User: My target is a YlxR domain-containing protein from Dethiosulfovibrio: MVVPKKKSKNPRMCLVCRRHDVPANFIRVVRRPDGTVVVDDSGRVNGRGAYLCPSSRCVQTAFRQKRLDKALKVRVPEDVYLRLLERVKGLEDSDDA

My starting design is a 93-residue minibinder: SIKSYYKLFFEFMRERVFSKKAKELMRQVYFTEDDKERAELIKELREEIKKSKIKGKERRRKLKMLEELRKLKGDKLRELRRMILYAILDANQ

Folding the sequences together gives this model.
Amino acid sequence: MVVPKKKSKNPRMCLVCRRHDVPANFIRVVRRPDGTVVVDDSGRVNGRGAYLCPSSRCVQTAFRQKRLDKALKVRVPEDVYLRLLERVKGLEDSDDA
Amino acid sequence: SIKSYYKLFFEFMRERVFSKKAKELMRQVYFTEDDKERAELIKELREEIKKSKIKGKERRRKLKMLEELRKLKGDKLRELRRMILYAILDANQ
Repeated sequence: MVVPKKKSKNPRMCLVCRRHDVPANFIRVVRRPDGTVVVDDSGRVNGRGAYLCPSSRCVQTAFRQKRLDKALKVRVPEDVYLRLLERVKGLEDSDDA
Repeated sequence: SIKSYYKLFFEFMRERVFSKKAKELMRQVYFTEDDKERAELIKELREEIKKSKIKGKERRRKLKMLEELRKLKGDKLRELRRMILYAILDANQ
């Protein structure tokens, strides 16, 4: 870590709450070159990306206001939004607590 | 109307007689984009309903509604999906 004040040269910003952080702390949603939209767990899927905090609030707002559709300039299938909602619900219901 | 398919979805998900597999098939039947894949998933879900303890008029109703759902496409299917997503949001508050 050579530049402590800057953890990443290209931090990402949550599409909803505008929090800045390293890409690994977000859910990445990608519009592939062929126009399909997927949730990208690897960070390596080719295409335009948008980022969301892994929180129910940010995902719900993104769904209600079509934030992903606007950011990716494509209609995002409802299956993608369903998967996002299911994902953040699981994260908030940790059994370790 | 699409309202009846909306009600069918949540009714099915609440019913304890259906396996985890059957409930996942139900999600896939409603949310899979490709119509050919949806048709195959509907066939599989019909078999799960036939194996279940649901009998008689209720079984026939569910099977009939799934056949009608197979024909639902385009904007109406998207509207149905969004209604379900909104209901999921409201239930999680």

How does it sit on the target?

Advisor: The structures and binding effects here are all computed, not measured. The binder's fifth helix lays Leu85, Tyr86 and Leu89 across a largely hydrophobic patch that includes target Phe63, Tyr81, Leu82 and Leu85. From its second helix, Phe31 rests against target Glu78, Asp79 and Leu82, while Arg27 forms a salt bridge with target Glu86.

User: Binder Ile88, in the fifth helix, only grazes target Leu82. Would ordering Ile88Ser give me a better binder than I have now?

Advisor: No, a far worse binder is predicted, with no reliable placement on the target. Serine is small and polar, so this position may need hydrophobic bulk despite its slight contact.

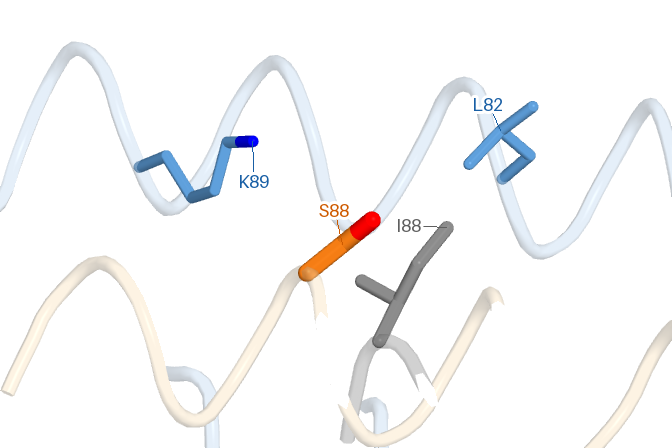
Ile88Ser near target Leu82 and Lys89, with the old side chain gray, the new one orange and target residues blue. Here and below, any dashes link polar atoms that lie close in one sampled model; the text follows the consensus of the predictions, so the two can differ.

User: Binder Phe31 lies against target Glu78, Asp79 and Leu82. Tell me plainly whether Phe31Tyr helps or harms binding.

Advisor: It harms predicted binding greatly, leaving the docking uncertain. Tyrosine adds only a hydroxyl, which may be hard to fit or costly to bury here.

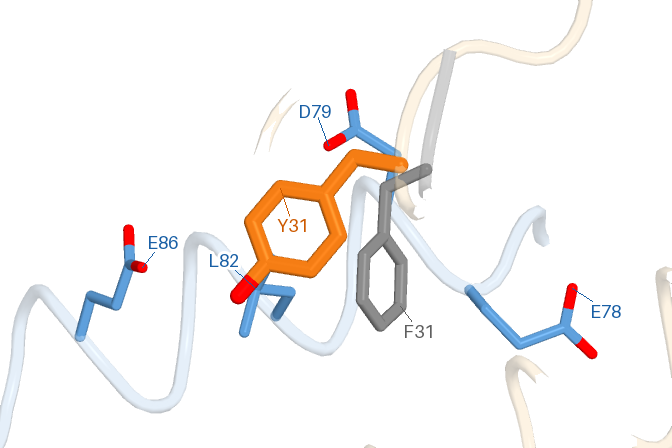
Phe31Tyr, overlaid on the earlier pose, with target Glu78, Asp79, Leu82 and Glu86.

User: Near that phenylalanine, binder loop residue Glu33 touches target Pro77 and sits close to the like-charged Glu78. Does Phe31Trp + Glu33Leu give better affinity than the working design has?

Advisor: No, much poorer affinity is predicted, and no convincing complex forms. Tryptophan may be too bulky, but its effect cannot be separated from that of the loop substitution.

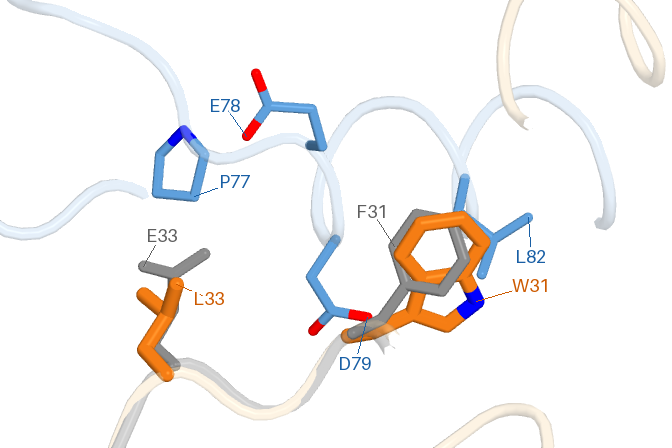
Phe31Trp + Glu33Leu, overlaid on the earlier pose, with target Pro77, Glu78, Asp79 and Leu82.

User: Binder Leu89, in the fifth helix, contacts target Gln60 and Leu85. Would Leu89Phe give me a better binder?

Advisor: Yes, a better binder is predicted, and this becomes the working design. The ring keeps both contacts and adds target Val59 and Phe63, probably filling the hydrophobic patch more fully. Binder Ile88 now reaches target Leu85, though binder Arg81 comes near the like-charged target Arg75.

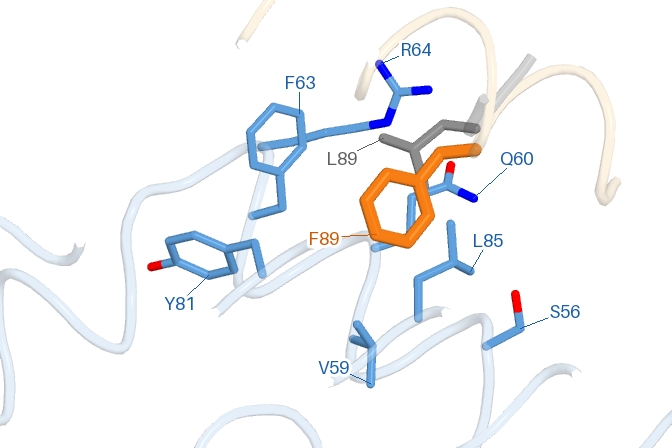
Leu89Phe among target Val59, Gln60, Phe63 and Leu85.

User: Binder Glu33 now has a salt bridge to target Arg75, and binder Tyr86 leans on target Phe63 and Arg64. Does Glu33Asp + Tyr86Ile help or harm?

Advisor: It harms modelled binding severely. The shorter aspartate loses the bridge and only brushes target Pro77, while isoleucine keeps target Phe63 but loses Arg64. Either loss could matter.

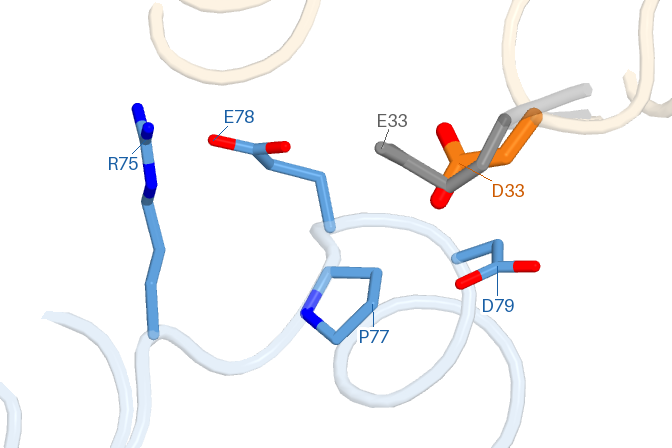
Glu33Asp beside target Arg75, Pro77, Glu78 and Asp79.

User: Binder Arg82, in the fifth helix, lies against target Phe63 and forms a salt bridge with target Glu78. Does Arg82Lys improve affinity?

Advisor: No, expected affinity is much poorer. Lysine still touches target Glu78, but loses the bridge and the Phe63 contact and approaches the positive target Lys66. Charge alone apparently cannot replace arginine's reach and flat guanidinium group.

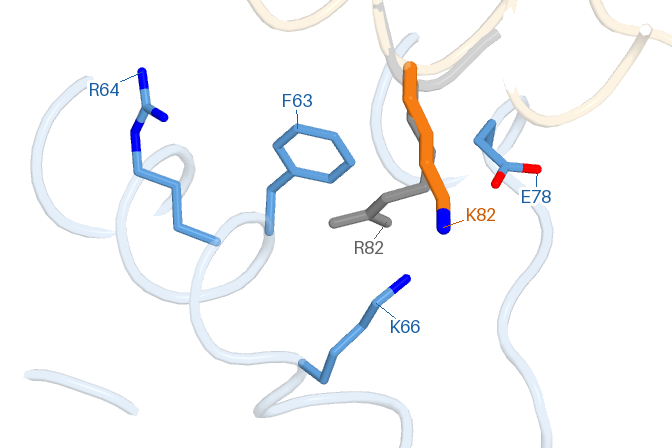
Arg82Lys with target Phe63, Arg64, Lys66 and Glu78.

User: Binder Leu85 nestles against target Phe63, Glu78 and Leu82, and binder Ile88 against target Leu85. Would ordering Leu85Phe + Ile88Val get me a better binder?

Advisor: No, a far worse one is predicted, without a dependable binding position. The ring may crowd the middle of the interface, or valine may leave a gap.

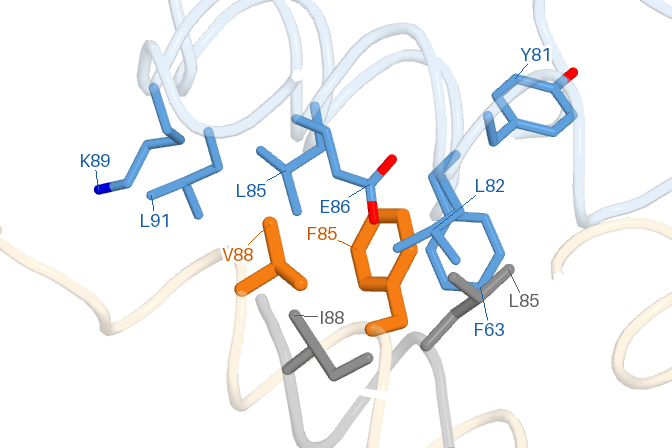
Leu85Phe + Ile88Val facing target Phe63, Tyr81, Leu82 and Leu85.

User: Binder Phe31 still meets target Leu82 and the acidic Glu78 and Asp79. Tell me plainly whether Phe31Arg helps or harms.

Advisor: It harms predicted binding badly, and the binder finds no clear seat. Despite the nearby acids, this spot seems to need a nonpolar ring more than a complementary charge.

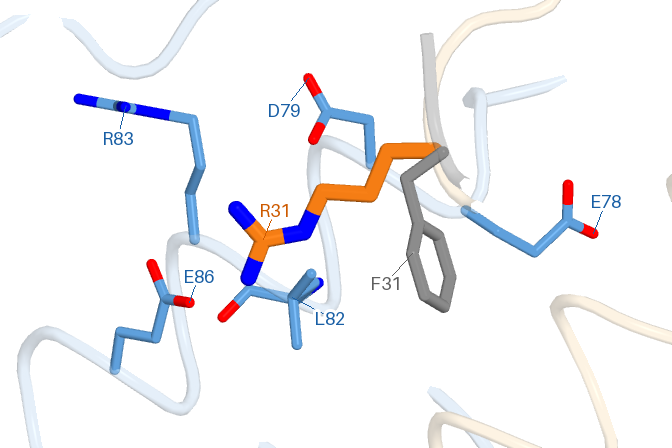
Phe31Arg, overlaid on the earlier pose, with target Glu78, Asp79, Leu82 and Arg83.

User: Does Arg82Asn, replacing the binder arginine that contacts target Phe63 and Glu78, give better affinity than the working design has?

Advisor: No, computed affinity is poorer, though the drop is milder than with lysine. Asparagine hydrogen-bonds to target Glu78, which probably repays only part of the lost packing and salt bridge.

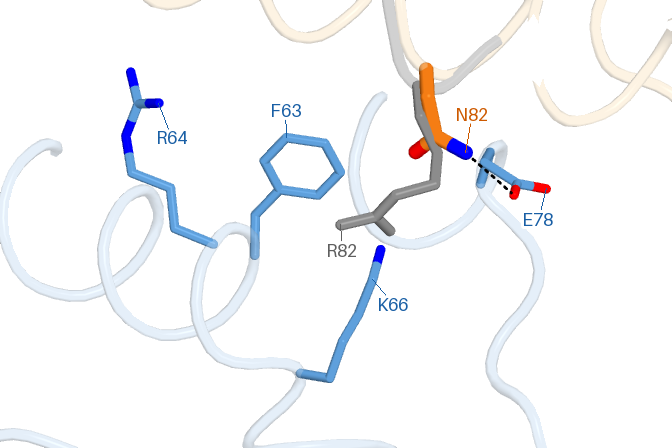
Arg82Asn with target Phe63, Arg64, Lys66 and Glu78.

User: Binder loop residue Asn92 touches target Lys89, while binder Phe31 covers target Glu78, Asp79 and Leu82. Would Phe31Val + Asn92Asp make a better binder?

Advisor: No, a much worse binder is expected, with no trustworthy bound arrangement. Valine may be too short to replace the ring, although the aspartate could also contribute.

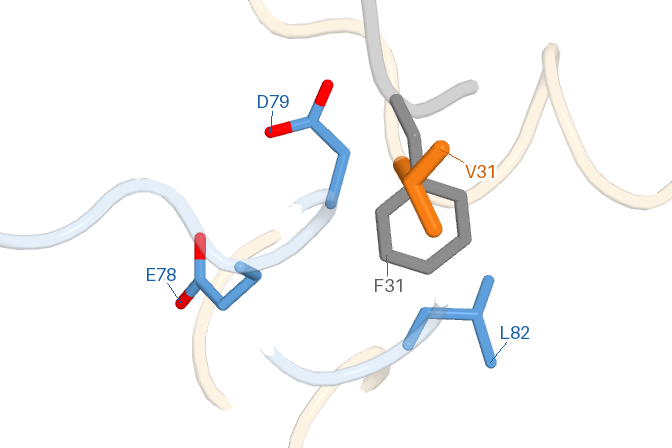
Phe31Val beside target Glu78, Asp79 and Leu82.

User: Binder Ile88 rests on target Leu85. Does Ile88Met help or harm binding?

Advisor: It helps in the prediction and joins the working design. Methionine touches both target Leu82 and Leu85, probably because its longer, flexible chain can span them. Binder Leu85 also gains contact with target Tyr81, and binder Asn92 hydrogen-bonds to target Ser56.

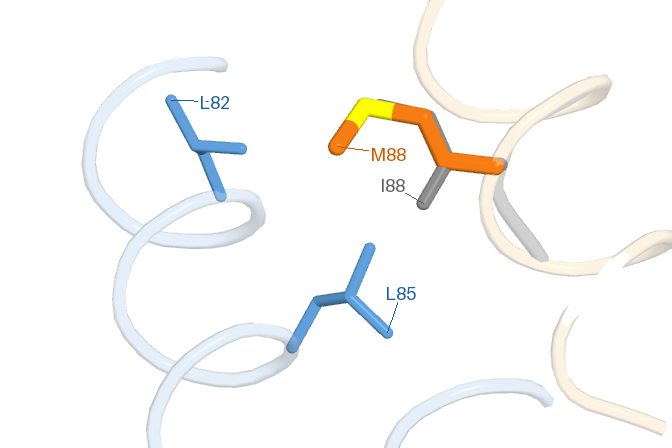
Ile88Met with target Leu82 and Leu85.

User: Binder Arg82 now lies against target Phe63 and Glu78, and the binder's terminal Gln93 skims target Gln60. Does Arg82Tyr + Gln93Tyr give better affinity?

Advisor: No, predicted affinity is far poorer. Binder Tyr82 keeps both contacts and hydrogen-bonds to target Lys66, binder Arg81 gains a salt bridge to target Glu78, and binder Tyr93 makes no lasting contact. These contacts do not explain the drop.

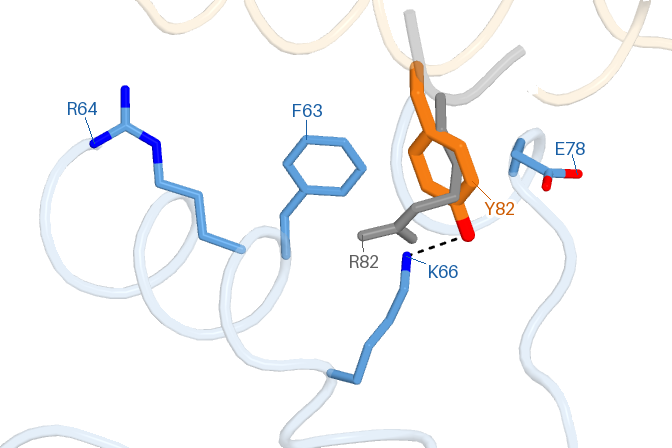
Arg82Tyr with target Phe63, Arg64, Lys66 and Glu78.

User: Binder Lys20, in the second helix, has no consistent target contact. Would ordering Lys20Arg give me a better binder?

Advisor: No, an equivalent binder is predicted, so lysine stays. Arginine finds no regular partner either, which probably explains why this conservative substitution matters little.

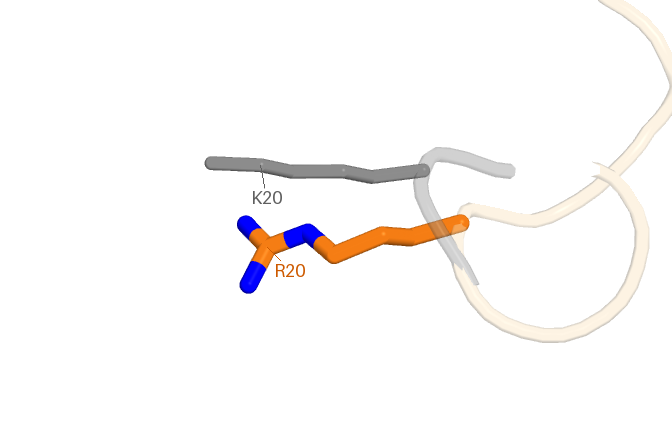
Lys20Arg, with no target residue close enough to draw.

User: Binder Glu24, in the second helix, sits near the like-charged target Glu86, and binder Tyr86 contacts target Phe63 and Arg64. Tell me whether Glu24Arg + Tyr86Glu helps or harms.

Advisor: It helps predicted binding, and both substitutions enter the working design. The binder's new Glu86 forms a salt bridge with target Arg64, while its Arg24 has no stable contact and its Asn92 loses the bond to target Ser56. The gain could come from the new bridge, relief of repulsion, or both.

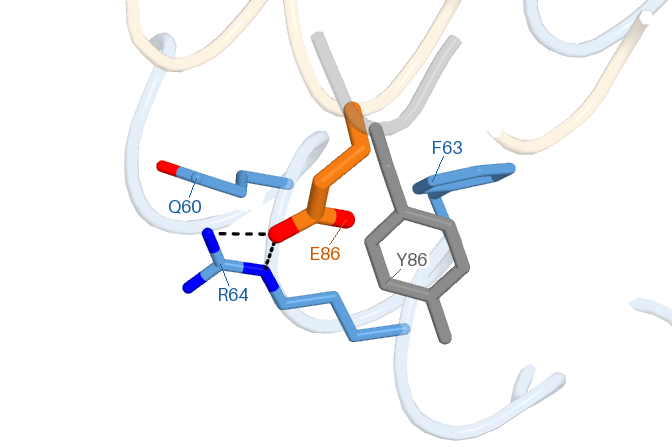
Tyr86Glu with target Gln60, Phe63 and Arg64.

User: Binder Glu86 pairs with target Arg64, and binder Phe89 touches target Val59, Gln60, Phe63 and Leu85. Does Glu86Gln + Phe89Ile improve affinity?

Advisor: No, modelled affinity is poorer. Glutamine only grazes target Phe63 and Arg64, and isoleucine misses target Val59. Binder Asp90 also loses its bridge to target Arg64, and binder Leu85 and Met88 lose some packing. Both the missing charge and the smaller side chain may contribute.

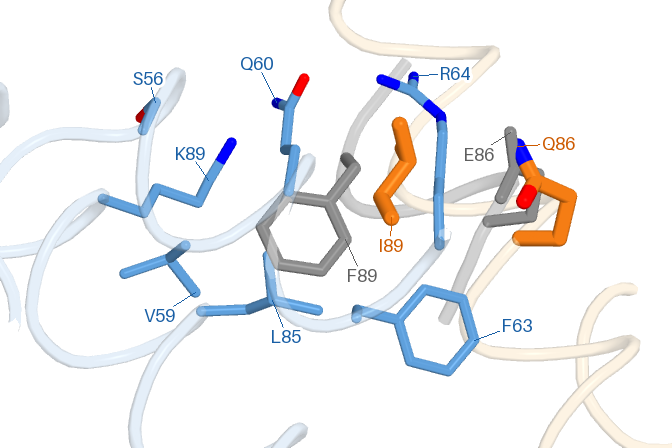
Glu86Gln + Phe89Ile among target Val59, Gln60, Phe63, Arg64 and Leu85.

User: Binder loop residue Ala91 just reaches target Lys89, and binder Phe31 remains on target Glu78, Asp79 and Leu82. Would Phe31Ser + Ala91Asn be a better binder?

Advisor: No, this variant is predicted to be far worse, and its placement is unresolved. Losing the ring is a plausible cause, given the other variants at binder position 31, but it is not isolated here.

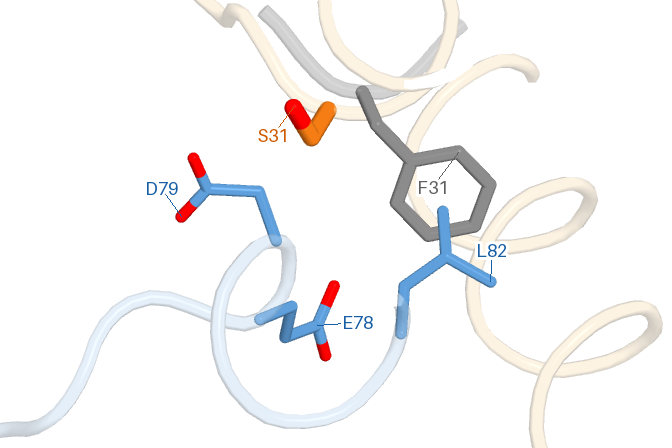
Phe31Ser beside target Glu78, Asp79 and Leu82.

User: Binder Met88 spans target Leu82 and Leu85. Does going back with Met88Ile help or harm?

Advisor: It harms predicted binding, so methionine stays. Isoleucine holds only target Leu85, supporting the idea that reaching both leucines matters.

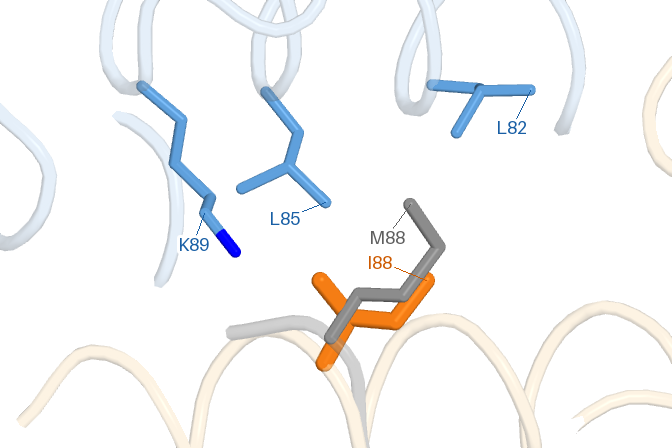
Met88Ile with target Leu82, Leu85 and Lys89.

User: Binder Asp90, in the fifth helix, hydrogen-bonds to target Gln60 and forms a salt bridge with target Arg64. Does Asp90Trp give better affinity?

Advisor: No, poorer affinity is expected. Tryptophan loses both interactions and merely brushes target Gln60, suggesting that this polar edge rewards charge pairing over bulk.

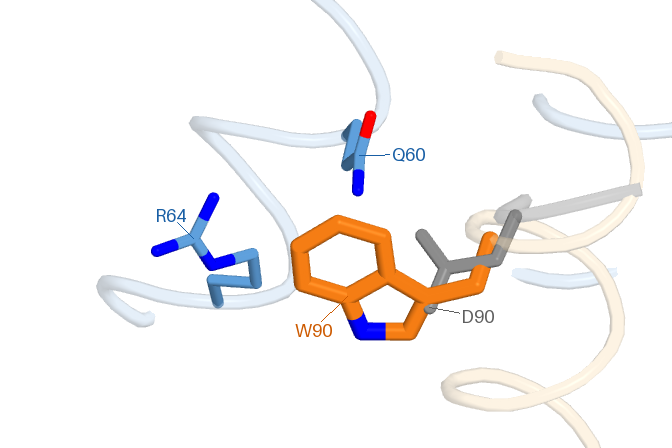
Asp90Trp with target Gln60 and Arg64.

User: Binder Arg78, in the fifth helix, lies against target Arg75 despite their like charges. Would ordering Arg78Lys give me a better binder?

Advisor: No, the prediction is for an equivalent binder, and arginine stays. Lysine keeps both the contact and the positive charge, so presumably little changes.

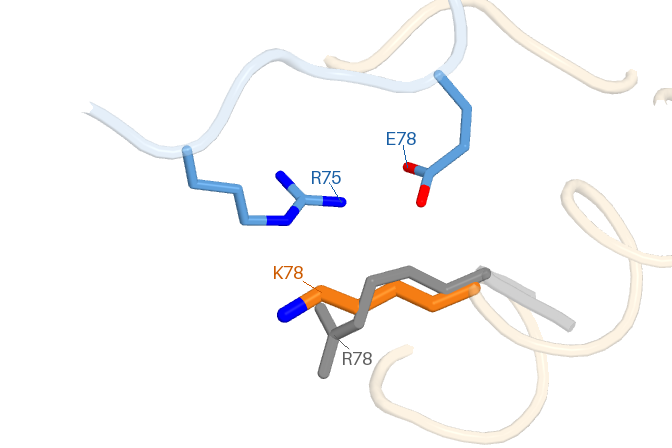
Arg78Lys with target Arg75 and Glu78.

User: Which design comes out best, and what does this target want?

Advisor: The best carries Glu24Arg + Tyr86Glu + Ile88Met + Leu89Phe. It is predicted to bind far better than the start, with a confidently modelled interface: SIKSYYKLFFEFMRERVFSKKAKRLMRQVYFTEDDKERAELIKELREEIKKSKIKGKERRRKLKMLEELRKLKGDKLRELRRMILEAMFDANQ

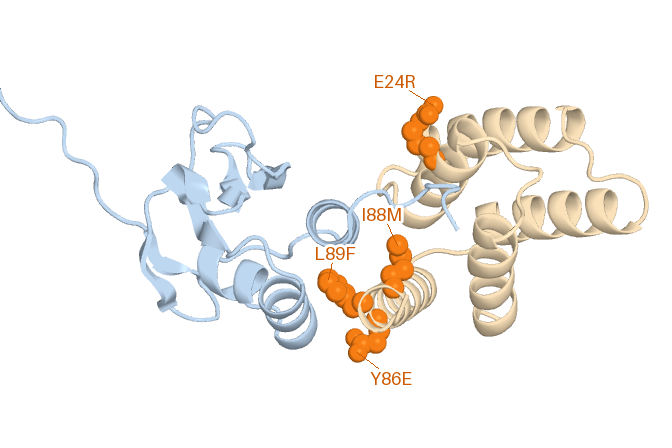
The final complex, with the target pale blue, the binder pale orange and side chains that differ from the start as orange spheres.

The predictions favor a closely fitted hydrophobic center on the binder's fifth helix. That means leucine at 85 against target Phe63, Tyr81 and Leu82, methionine at 88 across target Leu82 and Leu85, and phenylalanine at 89 reaching target Val59 and Phe63. On the second helix they favor phenylalanine at 31, where even tyrosine is poorly tolerated.

Around that center, they favor binder Arg82 against target Phe63 and Glu78, and acidic side chains at binder positions 86 and 90 facing target Arg64, though the evidence for 86 comes only from paired substitutions. Exchanging lysine and arginine at binder positions 20 and 78 makes little predicted difference. The predictions argue against replacing binder Phe31 or Arg82, putting a small polar residue at 88, or trading the acid at 90 for a bulky ring.